Shaping a minibinder against a transcriptional regulator

The surface that this binder covered on its target, a transcriptional regulator, was made mostly of β-strands and their adjoining loops. It offered a strand edge with backbone groups available for hydrogen bonding, a spread of aromatic and leucine side chains, and a charged loop at one end.

Target sequence: MQHNQTQQYNGYAIQPSAHRLPDGSYSSNLLLEPIDSRCADRRYQFYSLDYFPSERQALQHSARWARNWVDTRG

Starting sequence of the 78-residue minibinder: MSLEELKREALRLAREGEATDALHRAHIEIARQLGVEVKNPADLIFEYKLNRDELVLYRKGPDGKLEEMVRIRARRAQ

Predicted structure:
Amino acid sequence: MQHNQTQQYNGYAIQPSAHRLPDGSYSSNLLLEPIDSRCADRRYQFYSLDYFPSERQALQHSARWARNWVDTRG
Amino acid sequence: MSLEELKREALRLAREGEATDALHRAHIEIARQLGVEVKNPADLIFEYKLNRDELVLYRKGPDGKLEEMVRIRARRAQ
């Protein structure tokens, strides 16, 4: 069983995703949801964080970007 | 397609939660119609705020900080 898994990090559920563009590159995308229901109004979806030649690279970037976002947004 | 039509379409697409070709093309075209020089498409990020049904286009600065370019709300008739 393999997939872009939802991850938990410092109070957020992280769902990375990638989309294949017509030129064969992959856009890096991301859904962030706070796990704490009191913060449910802080759900974020990011599109086109960066572009990569493979789906795996795009997914890895989304996950790393998300962790950095959580660490730095405070 | 006009800027206002592009904004409505981008919001609708982002709400669906799919990073489609259409959404990718929309953010580039919106920046172009606003007169913003986009040298690298990776400098443009859409953020959809699910609880507010609101789409924000950012430009990524050299330090990685996001500069808001336009904010699109579902209730905009204009």
């Amino acid at each position: 069983m393999q997939h872009n898994q939802t991850q938990q990090y410092n109070g957020y559920a992280i769902q990375p995703s990638a989309h294949r563009l017509p030129d064969g590159s992959y856009s890096s995308n991301l859904l962030l949801e706070p796990i704490d229901s009191r913060c449910a109004d802080r759900r974020y979806q990011f599109y086109s964080l960066d572009y990569f030649p493979s789906e795996r690279q795009a997914l890895q970037h989304s996950a790393r970007w998300a962790r950095n976002w959580v660490d730095t947004r405070g | 397609m006009s800027l206002e039509e592009l904004k409505r379409e981008a919001l609708r697409l982002a709400r669906e939660g799919e990073a489609t070709d259409a959404l990718h093309r929309a953010h580039i075209e919106i920046a172009r119609q606003l007169g913003v020089e986009v040298k690298n498409p990776a400098d443009l990020i859409f953020e959809y705020k699910l609880n507010r049904d609101e789409l924000v286009l950012y430009r990524k600065g050299p330090d990685g900080k996001l500069e808001e370019m336009v904010r699109i709300r579902a209730r905009r008739a204009q």

All structures and changes in binding described here were predictions of a computational model, not experimental observations.

In the starting design, the binder's first strand paired with the target's strand edge. Backbone hydrogen bonds joined binder F46 to target Y47, binder Y48 to target Q45 and, just beyond the strand, binder L50 to target R43. Binder A14 and L23, from the first and second helices, also lay against target Y47. Nearby, binder A19, D21 and H24 covered a patch formed by target H19, L21, P22 and Y51. Each variant was made from the best design so far, called the parent, and compared with it.

1. D21A was predicted to be harmful. In the binder's second helix, D21 had hydrogen-bonded to target H19 and rested against target P22. Alanine kept the proline contact but had no polar side chain to offer the histidine, and a backbone hydrogen bond from binder G17 to target Q45 also disappeared. Losing the carboxylate's bond was a likely cause, and the starting design remained the parent.

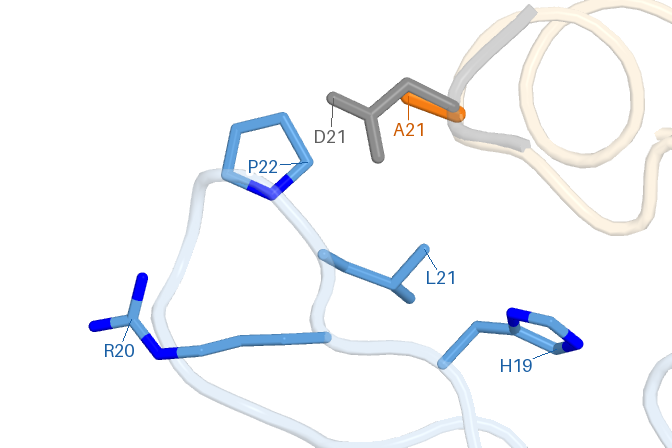
Binder mutation D21A, with the old side chain in gray, the new one in orange, and target H19, R20, L21 and P22 in blue. Throughout, dashed lines are the polar contacts of just the one model drawn; the text counts only contacts that most of the models share.

2. E18F underperformed badly in silico and was dropped. Binder E18, in the loop between the first two helices, had only grazed target Y47, yet with phenylalanine there the binder could not be placed reliably on the target. A large, exposed aromatic ring may have disturbed the loop, although so slight an original contact did not explain the loss.

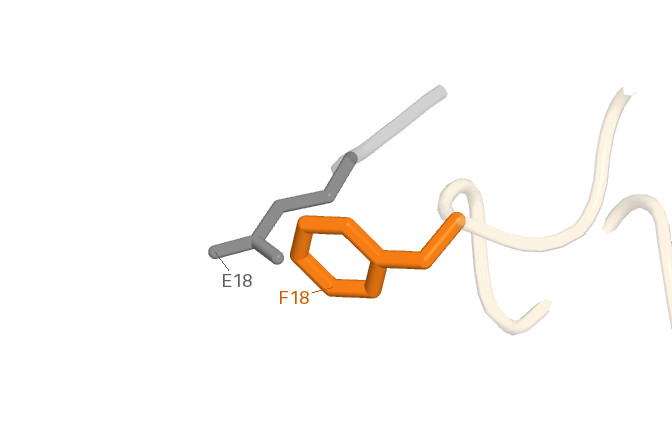
Binder mutation E18F, with no target residue near enough to be drawn.

3. D21S was predicted to be severely damaging. No dependable bound arrangement emerged, so the fate of the contacts with target H19 and P22 could not be read. Serine can form hydrogen bonds, but it is shorter than aspartate and uncharged. Together with the alanine variant, this suggested that the site favored the reach or charge of aspartate, which was retained.

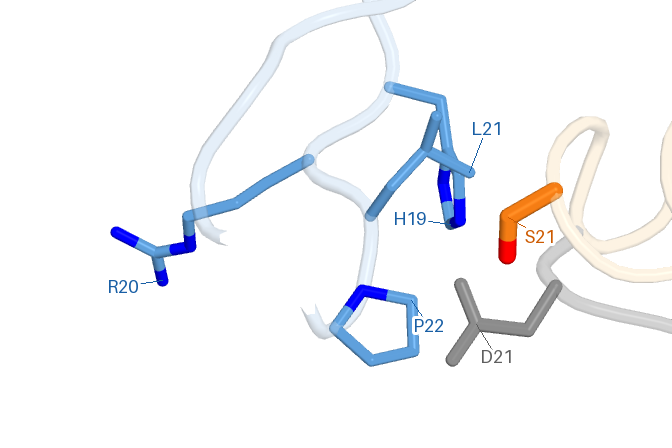
Binder mutation D21S, laid onto the parent's pose beside target H19, R20, L21 and P22.

4. T20S outperformed the parent in silico. At this binder loop position, threonine and serine both merely brushed target H19. The differences lay nearby: the backbone hydrogen bond of binder G17 switched from target Q45 to target Y47, and that between binder A19 and target H19 was lost. Removing threonine's branching methyl group may have let the loop settle more comfortably. The variant became the new parent.

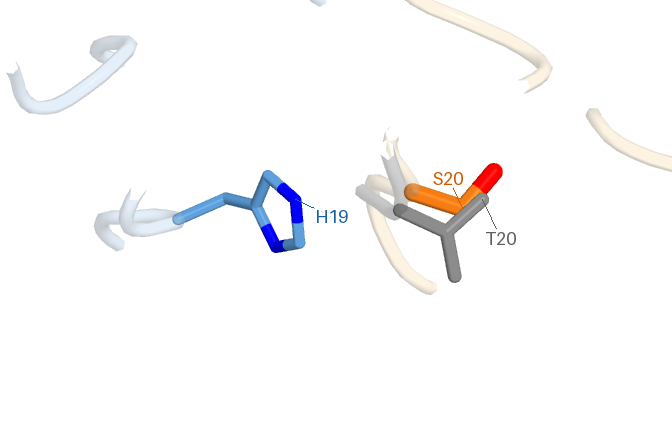
Binder mutation T20S next to target H19.

5. I45V was predicted to be harmless, with no real gain either. Binder I45, in the first strand, had rested on target L49, and valine did the same. Both residues are hydrophobic, β-branched and well suited to strands, so the extra carbon of isoleucine appeared dispensable. The parent kept I45.

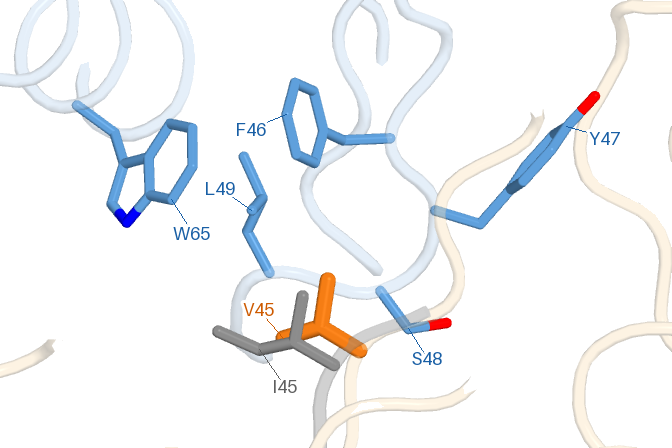
Binder mutation I45V with target F46, Y47, S48, L49 and W65.

6. For F46S, the prediction was strongly harmful. Binder F46 had both paired its backbone with target Y47 and packed against that residue, whereas the serine variant yielded no trustworthy complex. Serine has the same backbone groups, so the likelier problem was the loss of aromatic bulk or a weaker preference for strand geometry. The mutation was discarded.

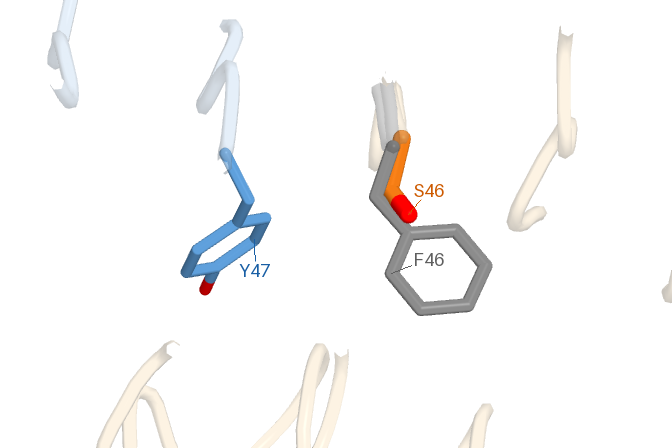
Binder mutation F46S beside target Y47.

7. A42L proved very damaging in the prediction and was not kept. Binder A42, in the loop before the first strand, had nestled against target D50 and Y51. With leucine, the binder's position on the target became uncertain. A space that suited a methyl group was probably too tight for this much larger side chain.

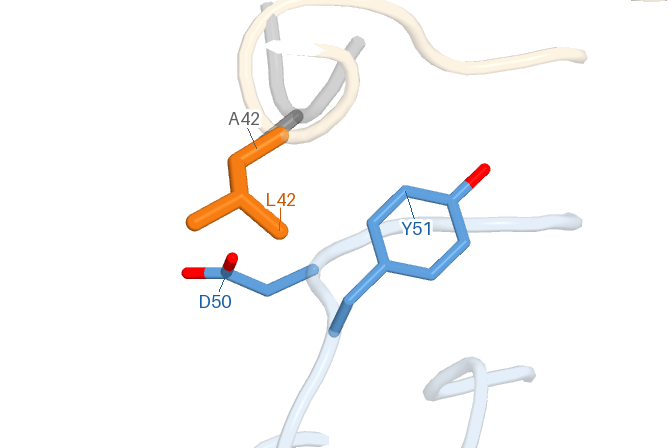
Binder mutation A42L near target D50 and Y51.

8. A42V underperformed the parent in silico. Valine still touched target Y51 but lost the contact that alanine had made with target D50. The penalty was smaller than with leucine, consistent with a site where added bulk cost more than added hydrophobic surface repaid. Alanine stayed.

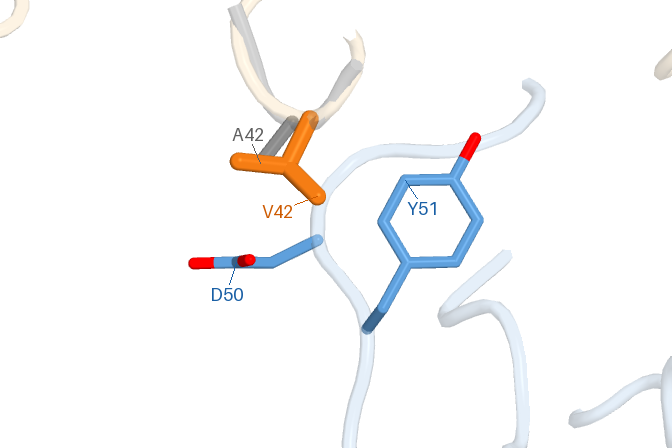
Binder mutation A42V near target D50 and Y51.

9. E18V was predicted to be advantageous. Like the glutamate before it, valine made only glancing contact with target Y47, so the contacts did not account for the gain. Nor could charge removal alone explain it, since phenylalanine had also removed the charge. An effect of side-chain shape on the binder's loop was possible. E18V was carried forward with T20S.

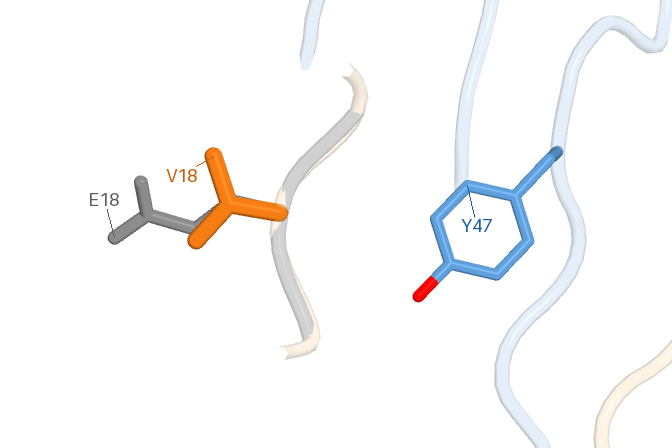
Binder mutation E18V beside target Y47.

10. N51R underperformed by a wide margin in silico. In the parent, binder loop residue N51 lay against target D41 and hydrogen-bonded to its backbone. Arginine formed a salt bridge with that aspartate instead, but binder L50 lost its backbone pairing with target R43, and binder K49 and L50 both came away from target Y44. Accommodating the long side chain seemed to pry open this end of the strand pairing, at a cost the salt bridge did not cover. The parent was unchanged.

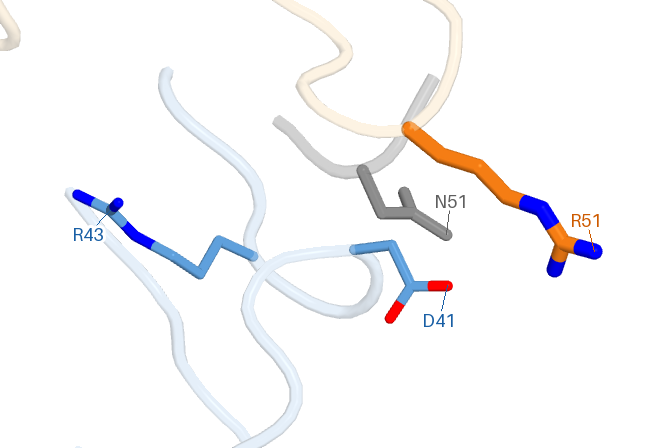
Binder mutation N51R with target D41 and R43.

11. K49N was predicted to be helpful. At the end of the binder's first strand, lysine had leaned on target Y44. Asparagine preserved that contact and added a hydrogen bond to the backbone of target D41, while binder N51 gave up its own bond to that backbone. The short amide may have secured the target loop from a better position. The new parent carried E18V/T20S/K49N.

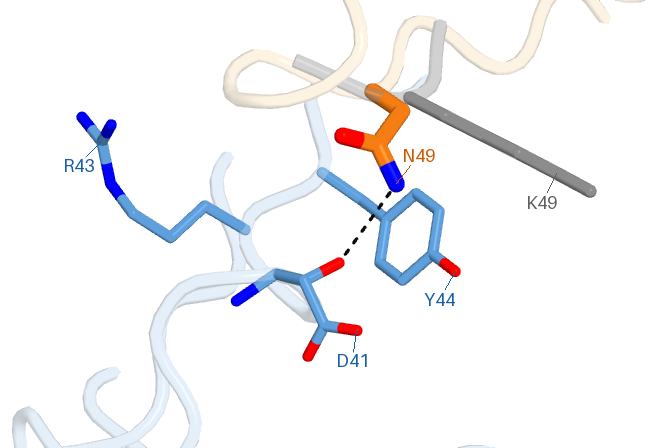
Binder mutation K49N with target D41, R43 and Y44.

12. I45R was predicted to be highly damaging and was set aside. Isoleucine had packed against target L49, but the arginine variant gave no reliable binding geometry. Given that valine had been tolerated, this binder position appeared to need a compact nonpolar residue, with a long, charged one fitting poorly against the target's leucine.

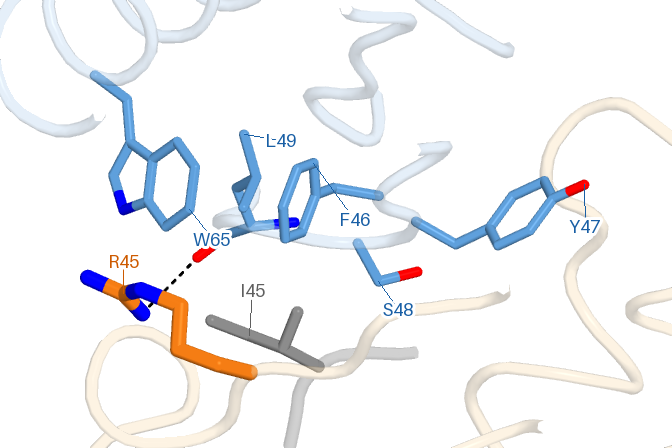
Binder mutation I45R with target F46, Y47, S48, L49 and W65.

13. V18E, a return to the starting residue, was predicted to be tolerated, performing about level with the parent. Either side chain only skimmed target Y47. Valine's earlier advantage was therefore not evident once the binder carried N49, and the contacts did not reveal why. The value of a mutation can depend on its background. The parent retained V18.

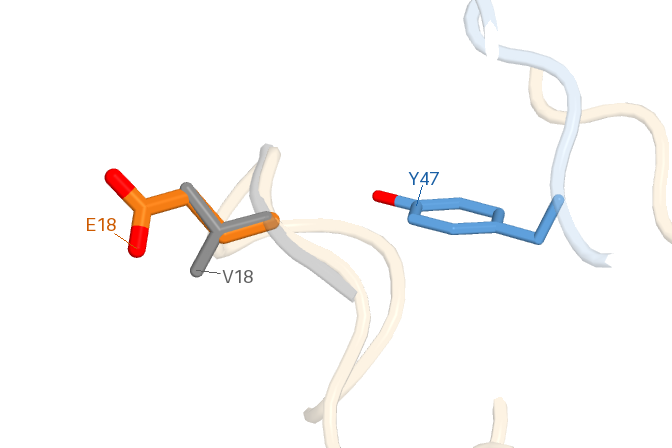
Binder mutation V18E beside target Y47.

14. E47Y was strongly harmful in the prediction. Glutamate at this position of the binder's first strand had lain against target Y44 and F46, and tyrosine did too. Farther away, hydrogen bonds were lost between binder G17 and target Y47 and between binder K60 and the backbone of target L49, although binder A19 regained its bond to target H19. The rigid ring may have shifted the binder enough to weaken distant contacts. The mutation was not adopted.

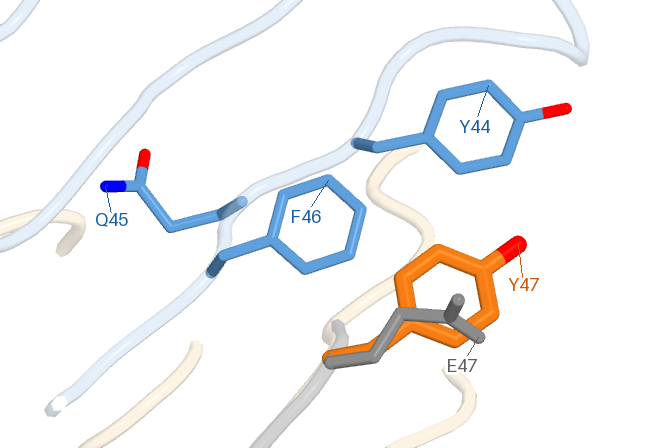
Binder mutation E47Y with target Y44, Q45 and F46.

15. E47R was predicted to be harmless, roughly matching the parent. Arginine took over glutamate's packing against target Y44 and F46, with no changes elsewhere. Because reversing the charge mattered so little while tyrosine fared so poorly, the useful feature was probably a flexible chain of methylene groups able to lie along the target's rings. The binder kept E47.

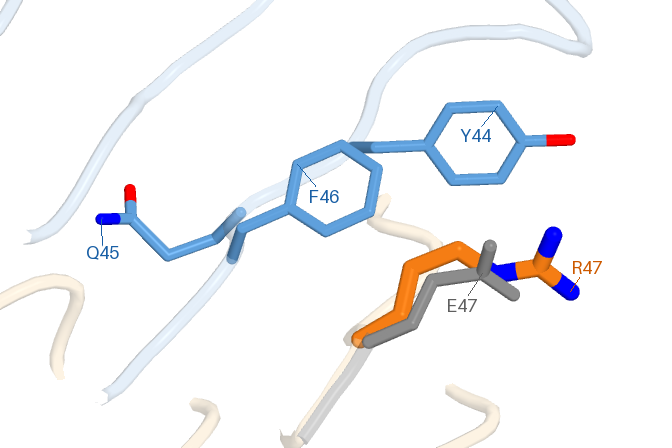
Binder mutation E47R with target Y44, Q45 and F46.

16. F46S, now made in the E18V/T20S/K49N parent, underperformed in silico, though less severely than before. Serine maintained both the backbone pairing and some packing with target Y47, and binder L44 gained a backbone hydrogen bond to target S48. However, target Y47 lost its packing with binder A14 and its hydrogen bond with binder G17, and binder D21 lost a backbone hydrogen bond to target H19. The phenylalanine ring thus seemed to help position the binder's helices and the loop between them, and it was kept.

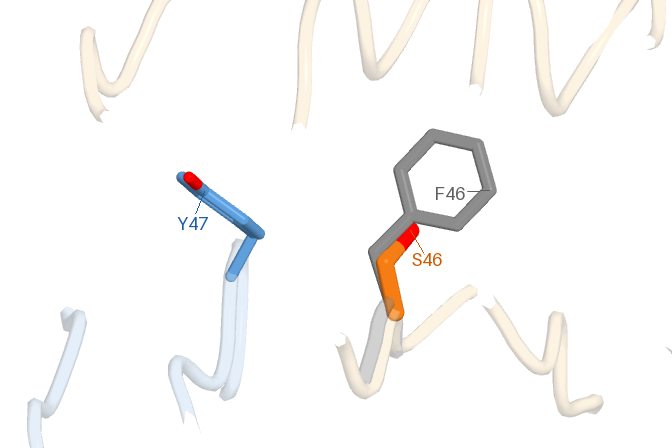
Binder mutation F46S next to target Y47.

17. P41W was predicted to be tolerated, without a clear benefit. Binder P41, in the loop before the first strand, had sat against target Y51, which tryptophan scarcely reached. Binder A42 also lost contact with target D50, while binder K60 gained a salt bridge to that aspartate and binder N51 came to touch target A40. These gains and losses may have cancelled, and proline remained in the parent.

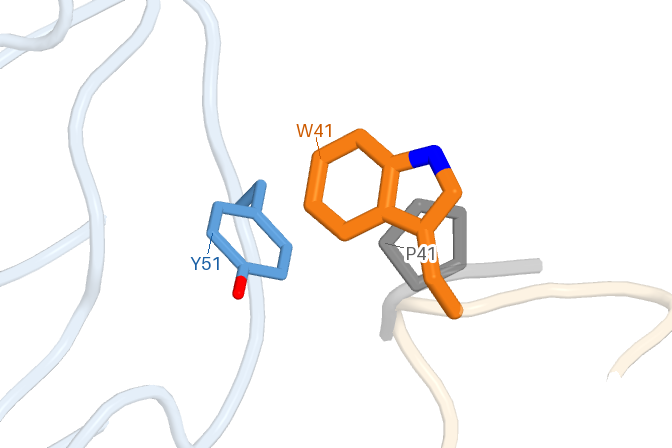
Binder mutation P41W beside target Y51.

18. H24L underperformed heavily in silico and was rejected. From the binder's second helix, histidine had packed against target L21 and Y51 and hydrogen-bonded to the tyrosine. Leucine reproduced the packing but could not make the bond. Binder A14 also lost its packing on target Y47, and the backbone hydrogen bond to target H19 passed from binder D21 to A19. Hydrophobic contact alone was apparently insufficient, perhaps because the directional bond helped to orient the helix.

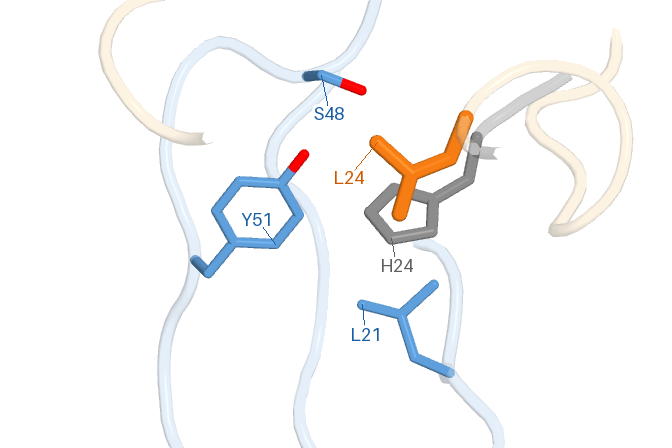
Binder mutation H24L with target L21, S48 and Y51.

19. Y48I was predicted to be very harmful. Binder Y48 had paired its backbone with target Q45 and packed against that residue, but with isoleucine no convincing complex was obtained. Isoleucine favors strands, so strand preference alone did not seem enough, and the flat ring or its hydroxyl may have supplied support that a branched aliphatic group could not. Tyrosine was retained.

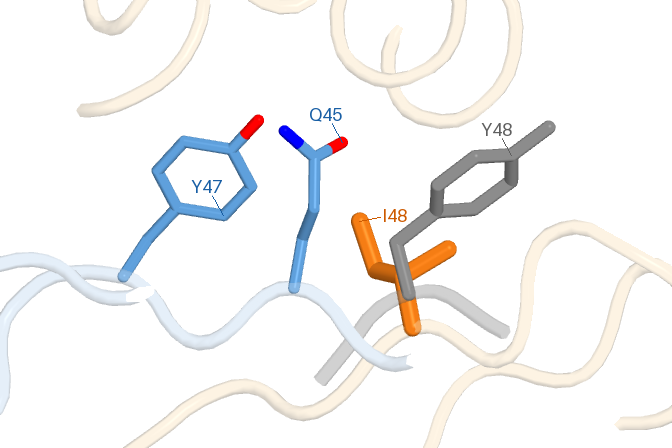
Binder mutation Y48I with target Q45 and Y47.

The best design overall carried E18V/T20S/K49N. It far outperformed the starting design in silico, and its interface was predicted with confidence.

Final binder sequence: MSLEELKREALRLAREGVASDALHRAHIEIARQLGVEVKNPADLIFEYNLNRDELVLYRKGPDGKLEEMVRIRARRAQ

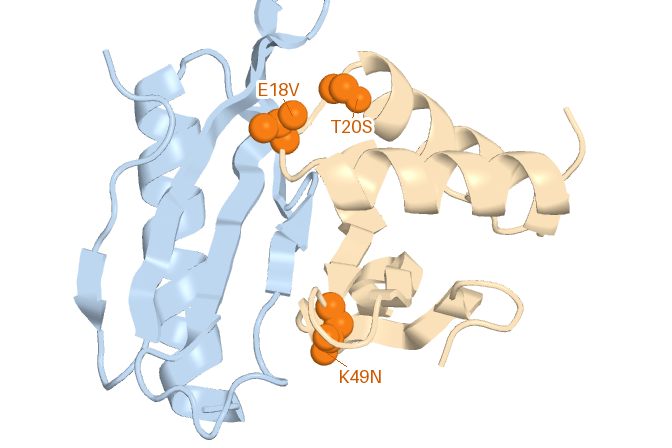
The whole final complex, with the target in pale blue, the binder in pale orange and the side chains changed by E18V/T20S/K49N as orange spheres.

On this target, the predictions favored a binder that paired its backbone with target R43, Q45 and Y47, through binder L50, Y48 and F46, and supported that pairing with well-fitted side chains. Aromatic residues were preferred at binder positions 46 and 48. Binder position 45 suited isoleucine or valine against target L49, and binder position 47 accepted a flexible side chain of either charge against target Y44 and F46. On the neighboring patch, the favored binder residues were D21, bonded to target H19, H24, bonded to target Y51, and the small A42, tucked against target D50 and Y51.

The predicted gains came at the margins of the interface, from serine at binder position 20, from asparagine at binder position 49 reaching the backbone of target D41 and, less consistently, from valine at binder position 18. In the binder, the predictions disfavored added bulk at position 42, aromatic rings at 18 and 47, arginine at 45 and 51, and replacement of the hydrogen-bonding side chains at 21 and 24. Even a new salt bridge was a poor predicted trade when it came with a loss of backbone pairing.